The target is the twitching motility protein PilT.

Target sequence: MLLLDTHVLVWLDEGSHRLGANALQAIIESLPAGQLGVATISFWEIAMLIEKNRLTMQTALDVWRSDLLQAGLVEFPLQGTTALRAGQLQMFHGDPADRIIVATAIENGATLVTADEKILSWVPLQQKIDARL

Starting nanobody sequence: EVQLVESGGGLVQPGGSLTLSCAASGFTFSTFILAWYRQAPGKKRELVAYINSKGYTHYMKSVKGRFTISRDNAKNSVYLQMNSLRAEDTAVYYCAAFHFREGVVYWGQGTLVTVSS

Computed backbone of the complex, before any changes:
Amino acid sequence: MLLLDTHVLVWLDEGSHRLGANALQAIIESLPAGQLGVATISFWEIAMLIEKNRLTMQTALDVWRSDLLQAGLVEFPLQGTTALRAGQLQMFHGDPADRIIVATAIENGATLVTADEKILSWVPLQQKIDARL
Amino acid sequence: EVQLVESGGGLVQPGGSLTLSCAASGFTFSTFILAWYRQAPGKKRELVAYINSKGYTHYMKSVKGRFTISRDNAKNSVYLQMNSLRAEDTAVYYCAAFHFREGVVYWGQGTLVTVSS
Repeated sequence: MLLLDTHVLVWLDEGSHRLGANALQAIIESLPAGQLGVATISFWEIAMLIEKNRLTMQTALDVWRSDLLQAGLVEFPLQGTTALRAGQLQMFHGDPADRIIVATAIENGATLVTADEKILSWVPLQQKIDARL
Repeated sequence: EVQLVESGGGLVQPGGSLTLSCAASGFTFSTFILAWYRQAPGKKRELVAYINSKGYTHYMKSVKGRFTISRDNAKNSVYLQMNSLRAEDTAVYYCAAFHFREGVVYWGQGTLVTVSS
């Protein structure tokens, strides 16, 4: 099971030059198996980026999310246990959304695909892939 | 019916060059990510290069600088130019096509590349 960081989801969807071959290999293997997912908080982050004019999307956001789920993307809802874990991460200096995404990966035994150095350098998360490689 | 048909494999000496081709049909080629995978005997199949619908390319570290992936949307074809070939490049090479929003992956049947004296 892979869990995509918010920026990686956007990179994959828009065809960013930053998405590496190793990361794409893992994504291609996971999607047909129903093993590629995203945390619900990522859609909130995307909505905020659009509100702040830092991301432009030609498809209405709700249609875009529905299309991805129909294509086989798994969405992990924020549950109470995950929220508590996100608040309790020791020595992790990420923002609240990063904490929720990391906690979601841990709670679900998922490998987190990310380019965020704060996440990549955080030792307690063992299952991670650098999205740039 | 979707088809990906690889060609251009064969026997080549170390340091030599080879061009692989993959002809596609049955889907909208221009919107797909195209990739070359390889599988050596007893090894897991691995992606070696990909080119997305915008033309951006990425390579495995072991082939970067030696291999070049390209696509021709008018001919529904993707290519892998392999230069400075090494014995460890010996494998069956597979063409793959991936579309994230459609949730589909298509595979070719493979073409054998042997790098040997």

Nothing here is measured; every structure and outcome is a computed prediction.

Versus the starting design, our first reference, mutating the binder's arginine 101 to phenylalanine is predicted to make binding far worse. Arg101, in CDR3, forms a salt bridge with the target's Asp13. A neutral ring cannot pair with that acid, and the variant cannot be placed reliably on the target. Arginine stays.

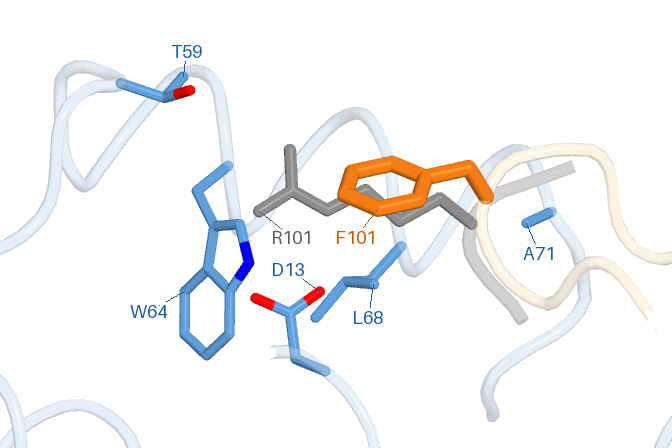
Arginine 101 to phenylalanine, overlaid on the earlier pose, with the old side chain gray, the new one orange and target residues including Asp13, Trp64 and Leu68 blue. Dashes in these pictures mark polar contacts in a single prediction; the text follows the consensus of the predictions, so the two can differ.

After mutating isoleucine 33 to methionine and tyrosine 56 to glutamate, the binder is expected to bind tighter. In CDR1, Met33 rests against target Leu24 as isoleucine did. In CDR2, Glu56 keeps the contact with target His17 and adds a hydrogen bond to it, a natural pairing for a carboxylate. This round cannot separate the two mutations, and both enter the reference.

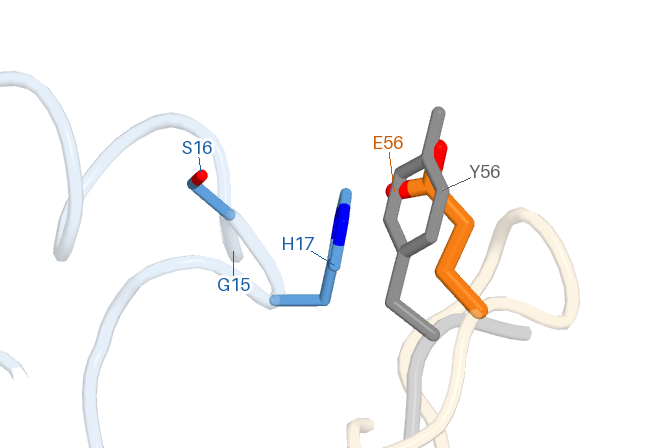
Tyrosine 56 to glutamate beside target Gly15, Ser16 and His17.

In predicted binding, the histidine 58 to aspartate variant is essentially unchanged. This CDR2 position trades packing against target Gly20 and Ala21 for a hydrogen bond to the Ala21 backbone, plausibly an even exchange. The reference keeps histidine.

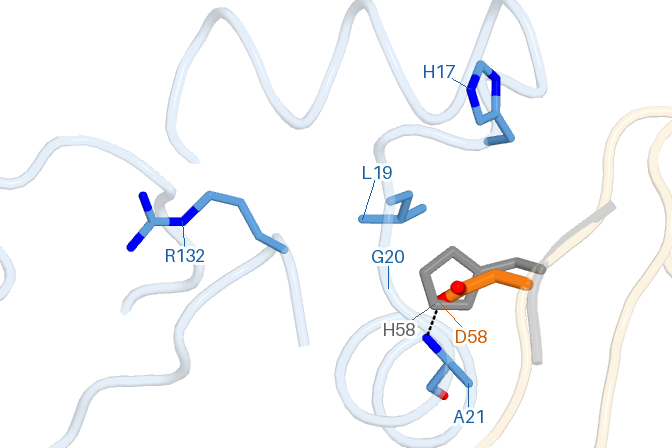
Histidine 58 to aspartate near target His17, Leu19, Gly20 and Ala21.

For phenylalanine 32 to tyrosine, glutamate 56 to tyrosine and phenylalanine 100 to isoleucine together, the predicted outcome is a large loss of affinity. Binder Phe32 has no stable contact, Glu56 bonds to target His17, and Phe100 in CDR3 nestles among target Leu9, Leu12, Asp13, Leu31 and Leu68. With no dependable model of the variant, blame is hard to assign. All three are dropped.

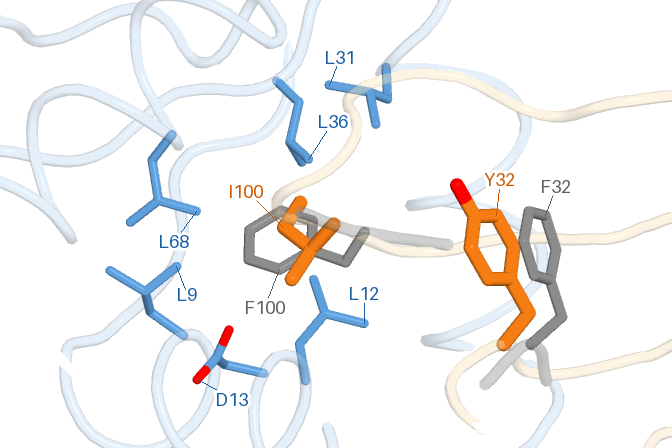
Phenylalanine 100 to isoleucine and phenylalanine 32 to tyrosine, with target Leu9, Leu12, Leu31 and Leu68.

As a result of mutating phenylalanine 100 to leucine, computed affinity decreases. Leucine still meets target Leu12, Asp13 and Leu68 but no longer reaches Leu9 or Leu31. The smaller side chain probably fills this hydrophobic patch less completely, and it is not adopted here.

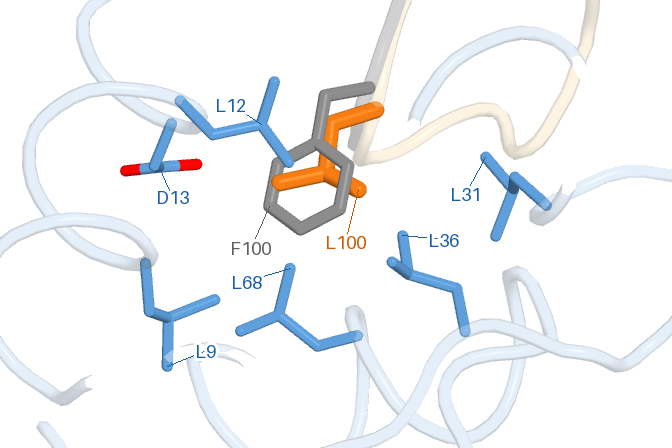
Phenylalanine 100 to leucine among target Leu9, Leu12, Asp13, Leu31 and Leu68.

Changing phenylalanine 100 to isoleucine alone makes the modelled nanobody bind far worse. It loses target Leu9 but retains Leu31, so contacts alone do not explain why it fares worse than leucine. Branching close to the backbone may fit poorly here. Phenylalanine remains.

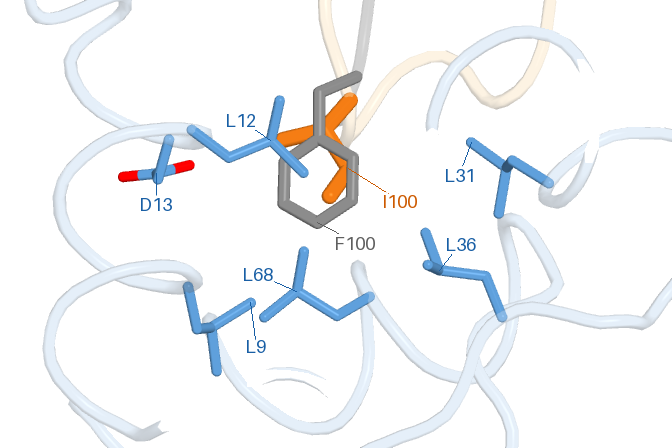
Phenylalanine 100 to isoleucine among target Leu9, Leu12, Asp13, Leu31 and Leu68.

Versus the reference, the threonine 57 to histidine variant is predicted to bind about equally well. Either CDR2 side chain only grazes target His17, which suggests little to gain or lose. Threonine stays.

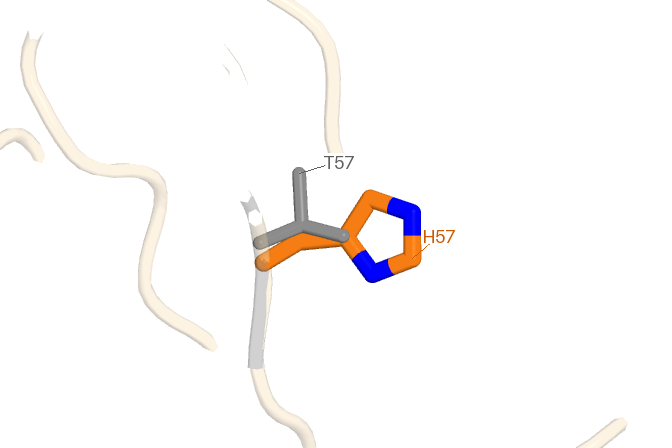
Threonine 57 to histidine, with no target residue near enough to draw.

After mutating methionine 33 back to isoleucine, the binder is expected to bind tighter. Ile33 only brushes target Gly15 and Leu24, whereas methionine packed against Leu24, but binder Phe98 now reaches that leucine. The shorter residue may leave room for the ring. This becomes the reference, and since it differs from the start only by Glu56, the earlier gain probably came from glutamate.

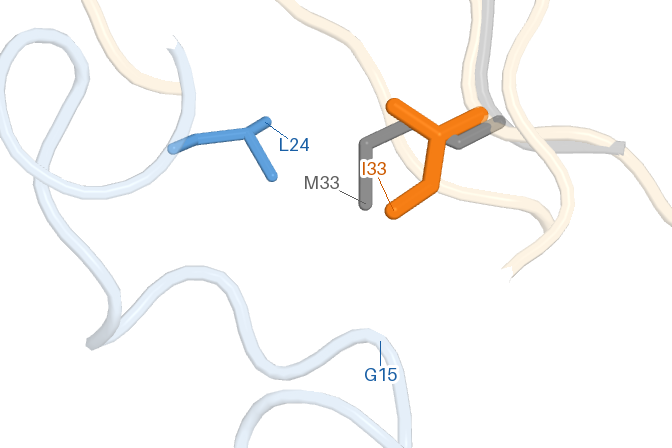
Methionine 33 to isoleucine beside target Gly15 and Leu24.

With glutamate 56 to arginine and phenylalanine 98 to leucine, predicted binding is severely impaired. The mutations replace the acid bonded to target His17 and shrink a CDR3 side chain that covers target Leu12, Leu24, Ile28 and Leu31. Either could matter, and no trustworthy pose emerges to distinguish them. Neither is kept.

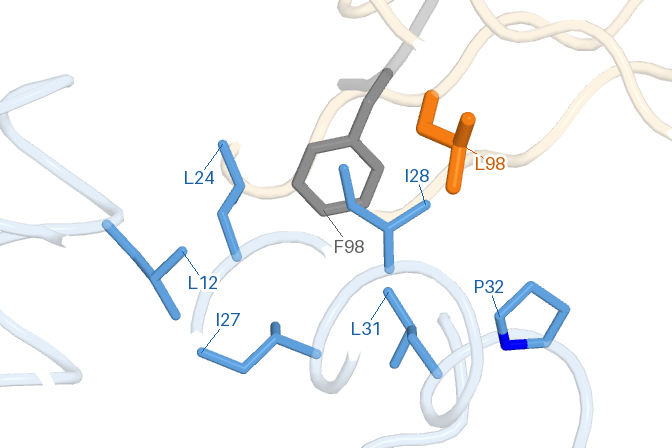
Phenylalanine 98 to leucine facing target Leu12, Leu24, Ile28 and Leu31.

For arginine 101 to lysine with valine 105 to alanine, the prediction is a large loss of affinity. In the reference's CDR3, Arg101 pairs with target Asp13 and Val105 lies against target Ile28. Both replacements are shorter and might weaken those contacts, but the variant's placement is too uncertain to tell. The reference stands.

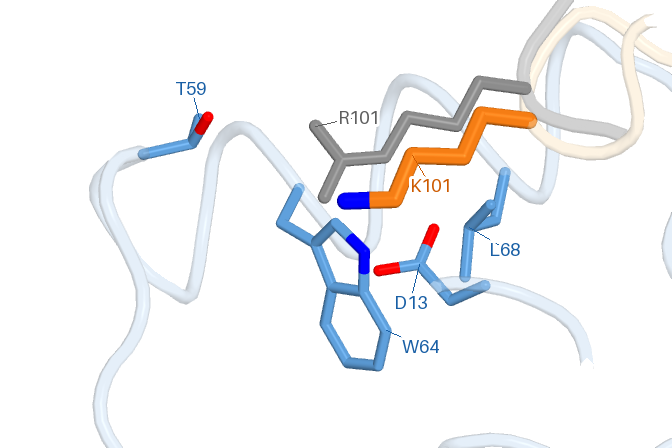
Arginine 101 to lysine, overlaid on the earlier pose, near target Asp13, Thr59, Trp64 and Leu68.

After serine 53 to tryptophan and glutamate 102 to leucine, computed affinity roughly holds. Trp53 in CDR2 leans on target Glu14 and Gly15, where serine had no lasting contact, while binder position 102 still only skims target Ala71. Added contact need not improve a design, and neither mutation is retained.

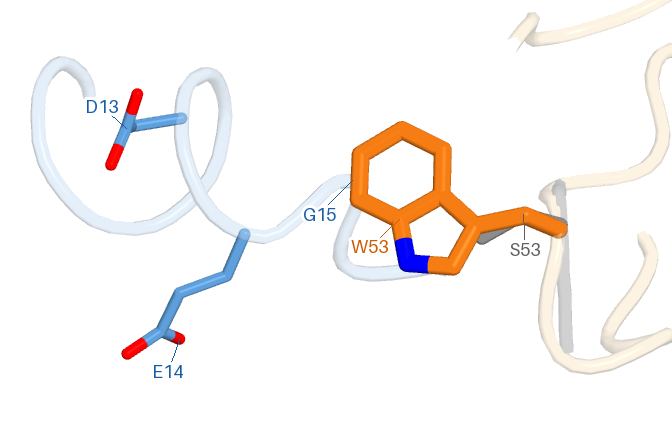
Serine 53 to tryptophan beside target Asp13, Glu14 and Gly15.

On its own, glutamate 102 to leucine makes no appreciable difference to predicted binding. Charged or hydrophobic, this CDR3 residue hardly meets target Ala71, suggesting that it sits at the rim of the interface. Glutamate stays.

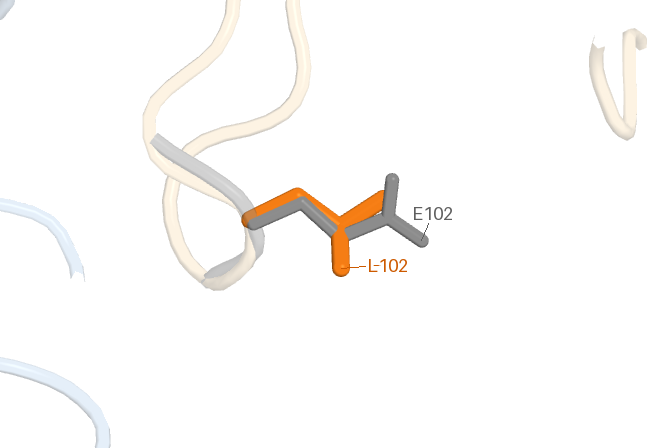
Glutamate 102 to leucine, with no target residue close enough to show.

Versus the reference, glycine 103 to threonine with valine 105 to isoleucine gives worse predicted binding. Thr103 presses against target Leu31 and Ala71, which glycine scarcely reached, and Ile105 keeps valine's contact with target Ile28. The contacts do not explain the loss, though extra bulk or reduced flexibility might strain CDR3. Both are set aside.

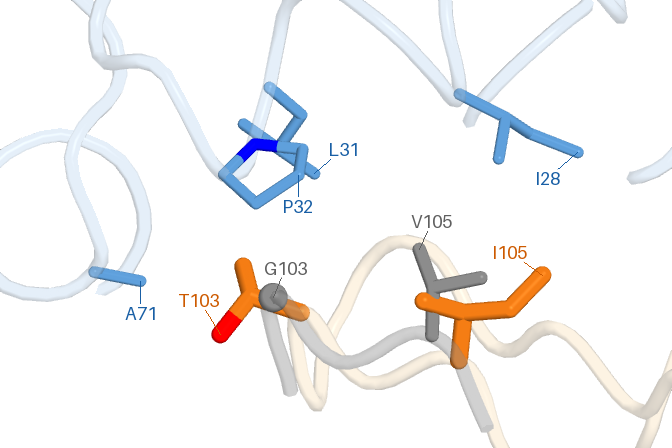
Glycine 103 to threonine and valine 105 to isoleucine near target Ile28, Leu31, Pro32 and Ala71.

After glutamate 56 to tyrosine, histidine 58 to aspartate and phenylalanine 100 to leucine, the binder is expected to bind tighter. Tyr56 gives up the hydrogen bond to target His17 but lies along Ser16, His17 and Arg18 in that loop. Asp58 keeps histidine's contacts with target Gly20 and Ala21 and adds a salt bridge to Arg18. Leu100 again falls short of target Leu9 and Leu31.

Singly, in an earlier reference, Asp58 was neutral and Leu100 harmful, so context evidently matters. Perhaps Asp58 engages the target's arginine more readily once the binder's nearby Glu56 is gone, but this round isolates no cause. All three enter the reference.

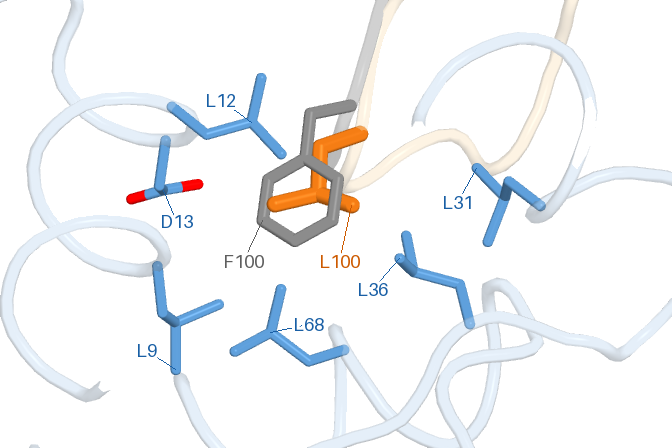
Phenylalanine 100 to leucine with target Leu9, Leu12, Asp13, Leu31 and Leu68.

In predicted binding, the arginine 101 to lysine variant is about unchanged. Lysine loses the salt bridge to target Asp13 and a hydrogen bond to Thr59, yet still lies against Asp13, Trp64 and Leu68. A long, positive side chain may therefore suffice. This casts suspicion on alanine 105 in the earlier pair, although the reference has since changed. Arginine is retained.

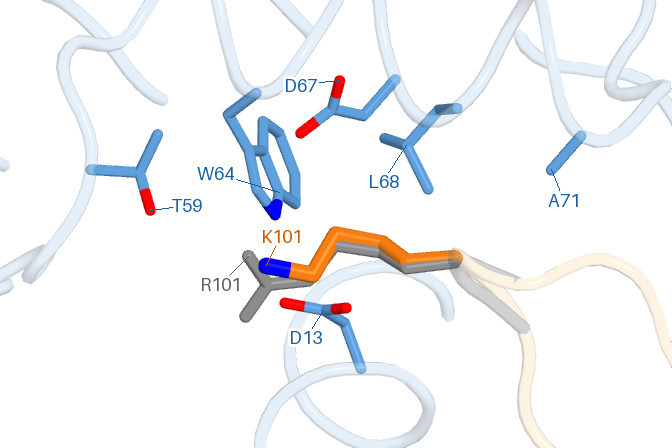
Arginine 101 to lysine near target Asp13, Thr59, Trp64 and Leu68.

For tyrosine 50 to methionine, the predicted outcome is a loss of affinity. Tyr50 in CDR2 hydrogen-bonds to the backbone of target Leu19 and packs against Leu19, Ala21 and Leu24. Methionine keeps only the latter two partners, and binder Tyr56 loses touch with target Ser16 and Arg18. The ring and its hydroxyl probably help seat CDR2 on this loop. Tyrosine stays.

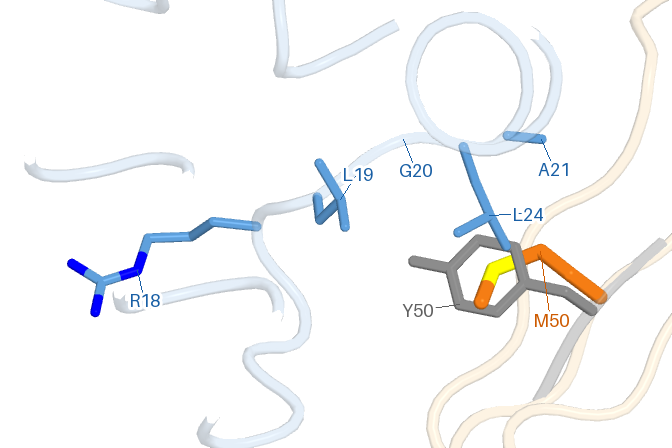
Tyrosine 50 to methionine beside target Leu19, Ala21 and Leu24.

As a result of leucine 34 to methionine, serine 53 to tyrosine and histidine 99 to aspartate, computed affinity falls sharply. Binder Leu34 has no persistent contact, while Ser53 and His99 only brush target Glu14 and Leu31, respectively. These sparse contacts offer no explanation, and the variant has no reliable pose. None is carried forward.

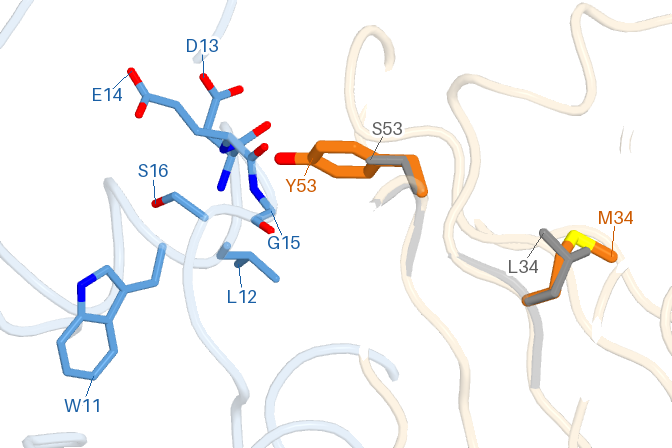
Serine 53 to tyrosine and leucine 34 to methionine, overlaid on the earlier pose, with target Trp11 through Ser16.

Mutating serine 53 to asparagine and lysine 54 to serine leaves the modelled nanobody binding much as before. Asn53 takes over Lys54's hydrogen bond to the backbone of target Glu14, and Ser54 bonds to the backbone of target Gly15. Different polar residues seem able to serve this stretch. The reference is unchanged.

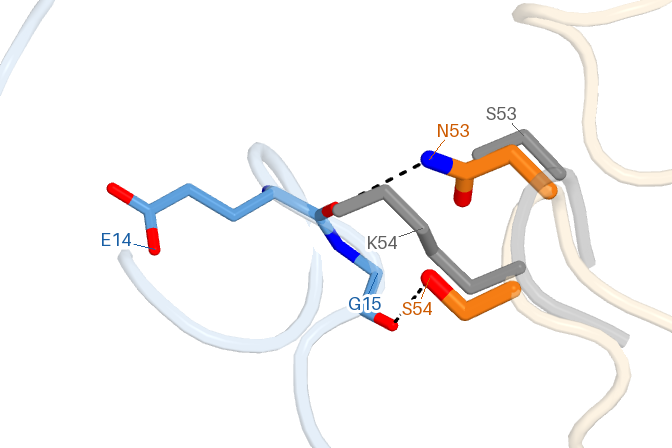
Serine 53 to asparagine and lysine 54 to serine beside target Glu14 and Gly15.

The best design overall differs from the start by histidine 58 to aspartate and phenylalanine 100 to leucine. It is predicted to bind far better than the start, with a confidently modelled interface.

Final sequence: EVQLVESGGGLVQPGGSLTLSCAASGFTFSTFILAWYRQAPGKKRELVAYINSKGYTDYMKSVKGRFTISRDNAKNSVYLQMNSLRAEDTAVYYCAAFHLREGVVYWGQGTLVTVSS

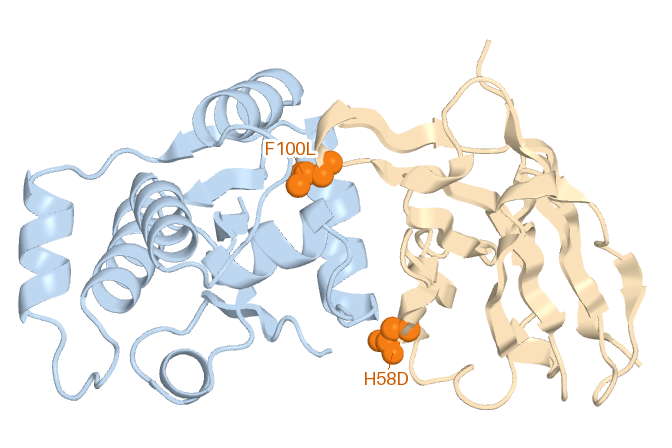
The final complex, with the target pale blue, the binder pale orange and side chains that differ from the start as orange spheres.

The predictions favor a binder that meets the target's helices with hydrophobic side chains and its neighboring loop with polar ones. On the helices, binder Ile33 covers target Leu24, framework Leu47 meets target Ala21 and Gln25, and binder Phe98 and Val105 share target Ile28. Position 100 takes phenylalanine, or leucine when accompanied by Tyr56 and Asp58, and position 101 favors arginine or lysine near target Asp13. Along the loop, the preferred combination is Tyr50 bonding to the target backbone, Tyr56 lying against the loop and Asp58 pairing with target Arg18, supported by polar residues at binder positions 52 to 54.

The predictions argue against methionine at 33 or 50, isoleucine at 100 and phenylalanine at 101. Shrinking 98 or 105, or enlarging 103 and 105, also looks risky, though that evidence comes only from combined mutations. The substitutions tried at peripheral positions 57 and 102 offer no predicted gain.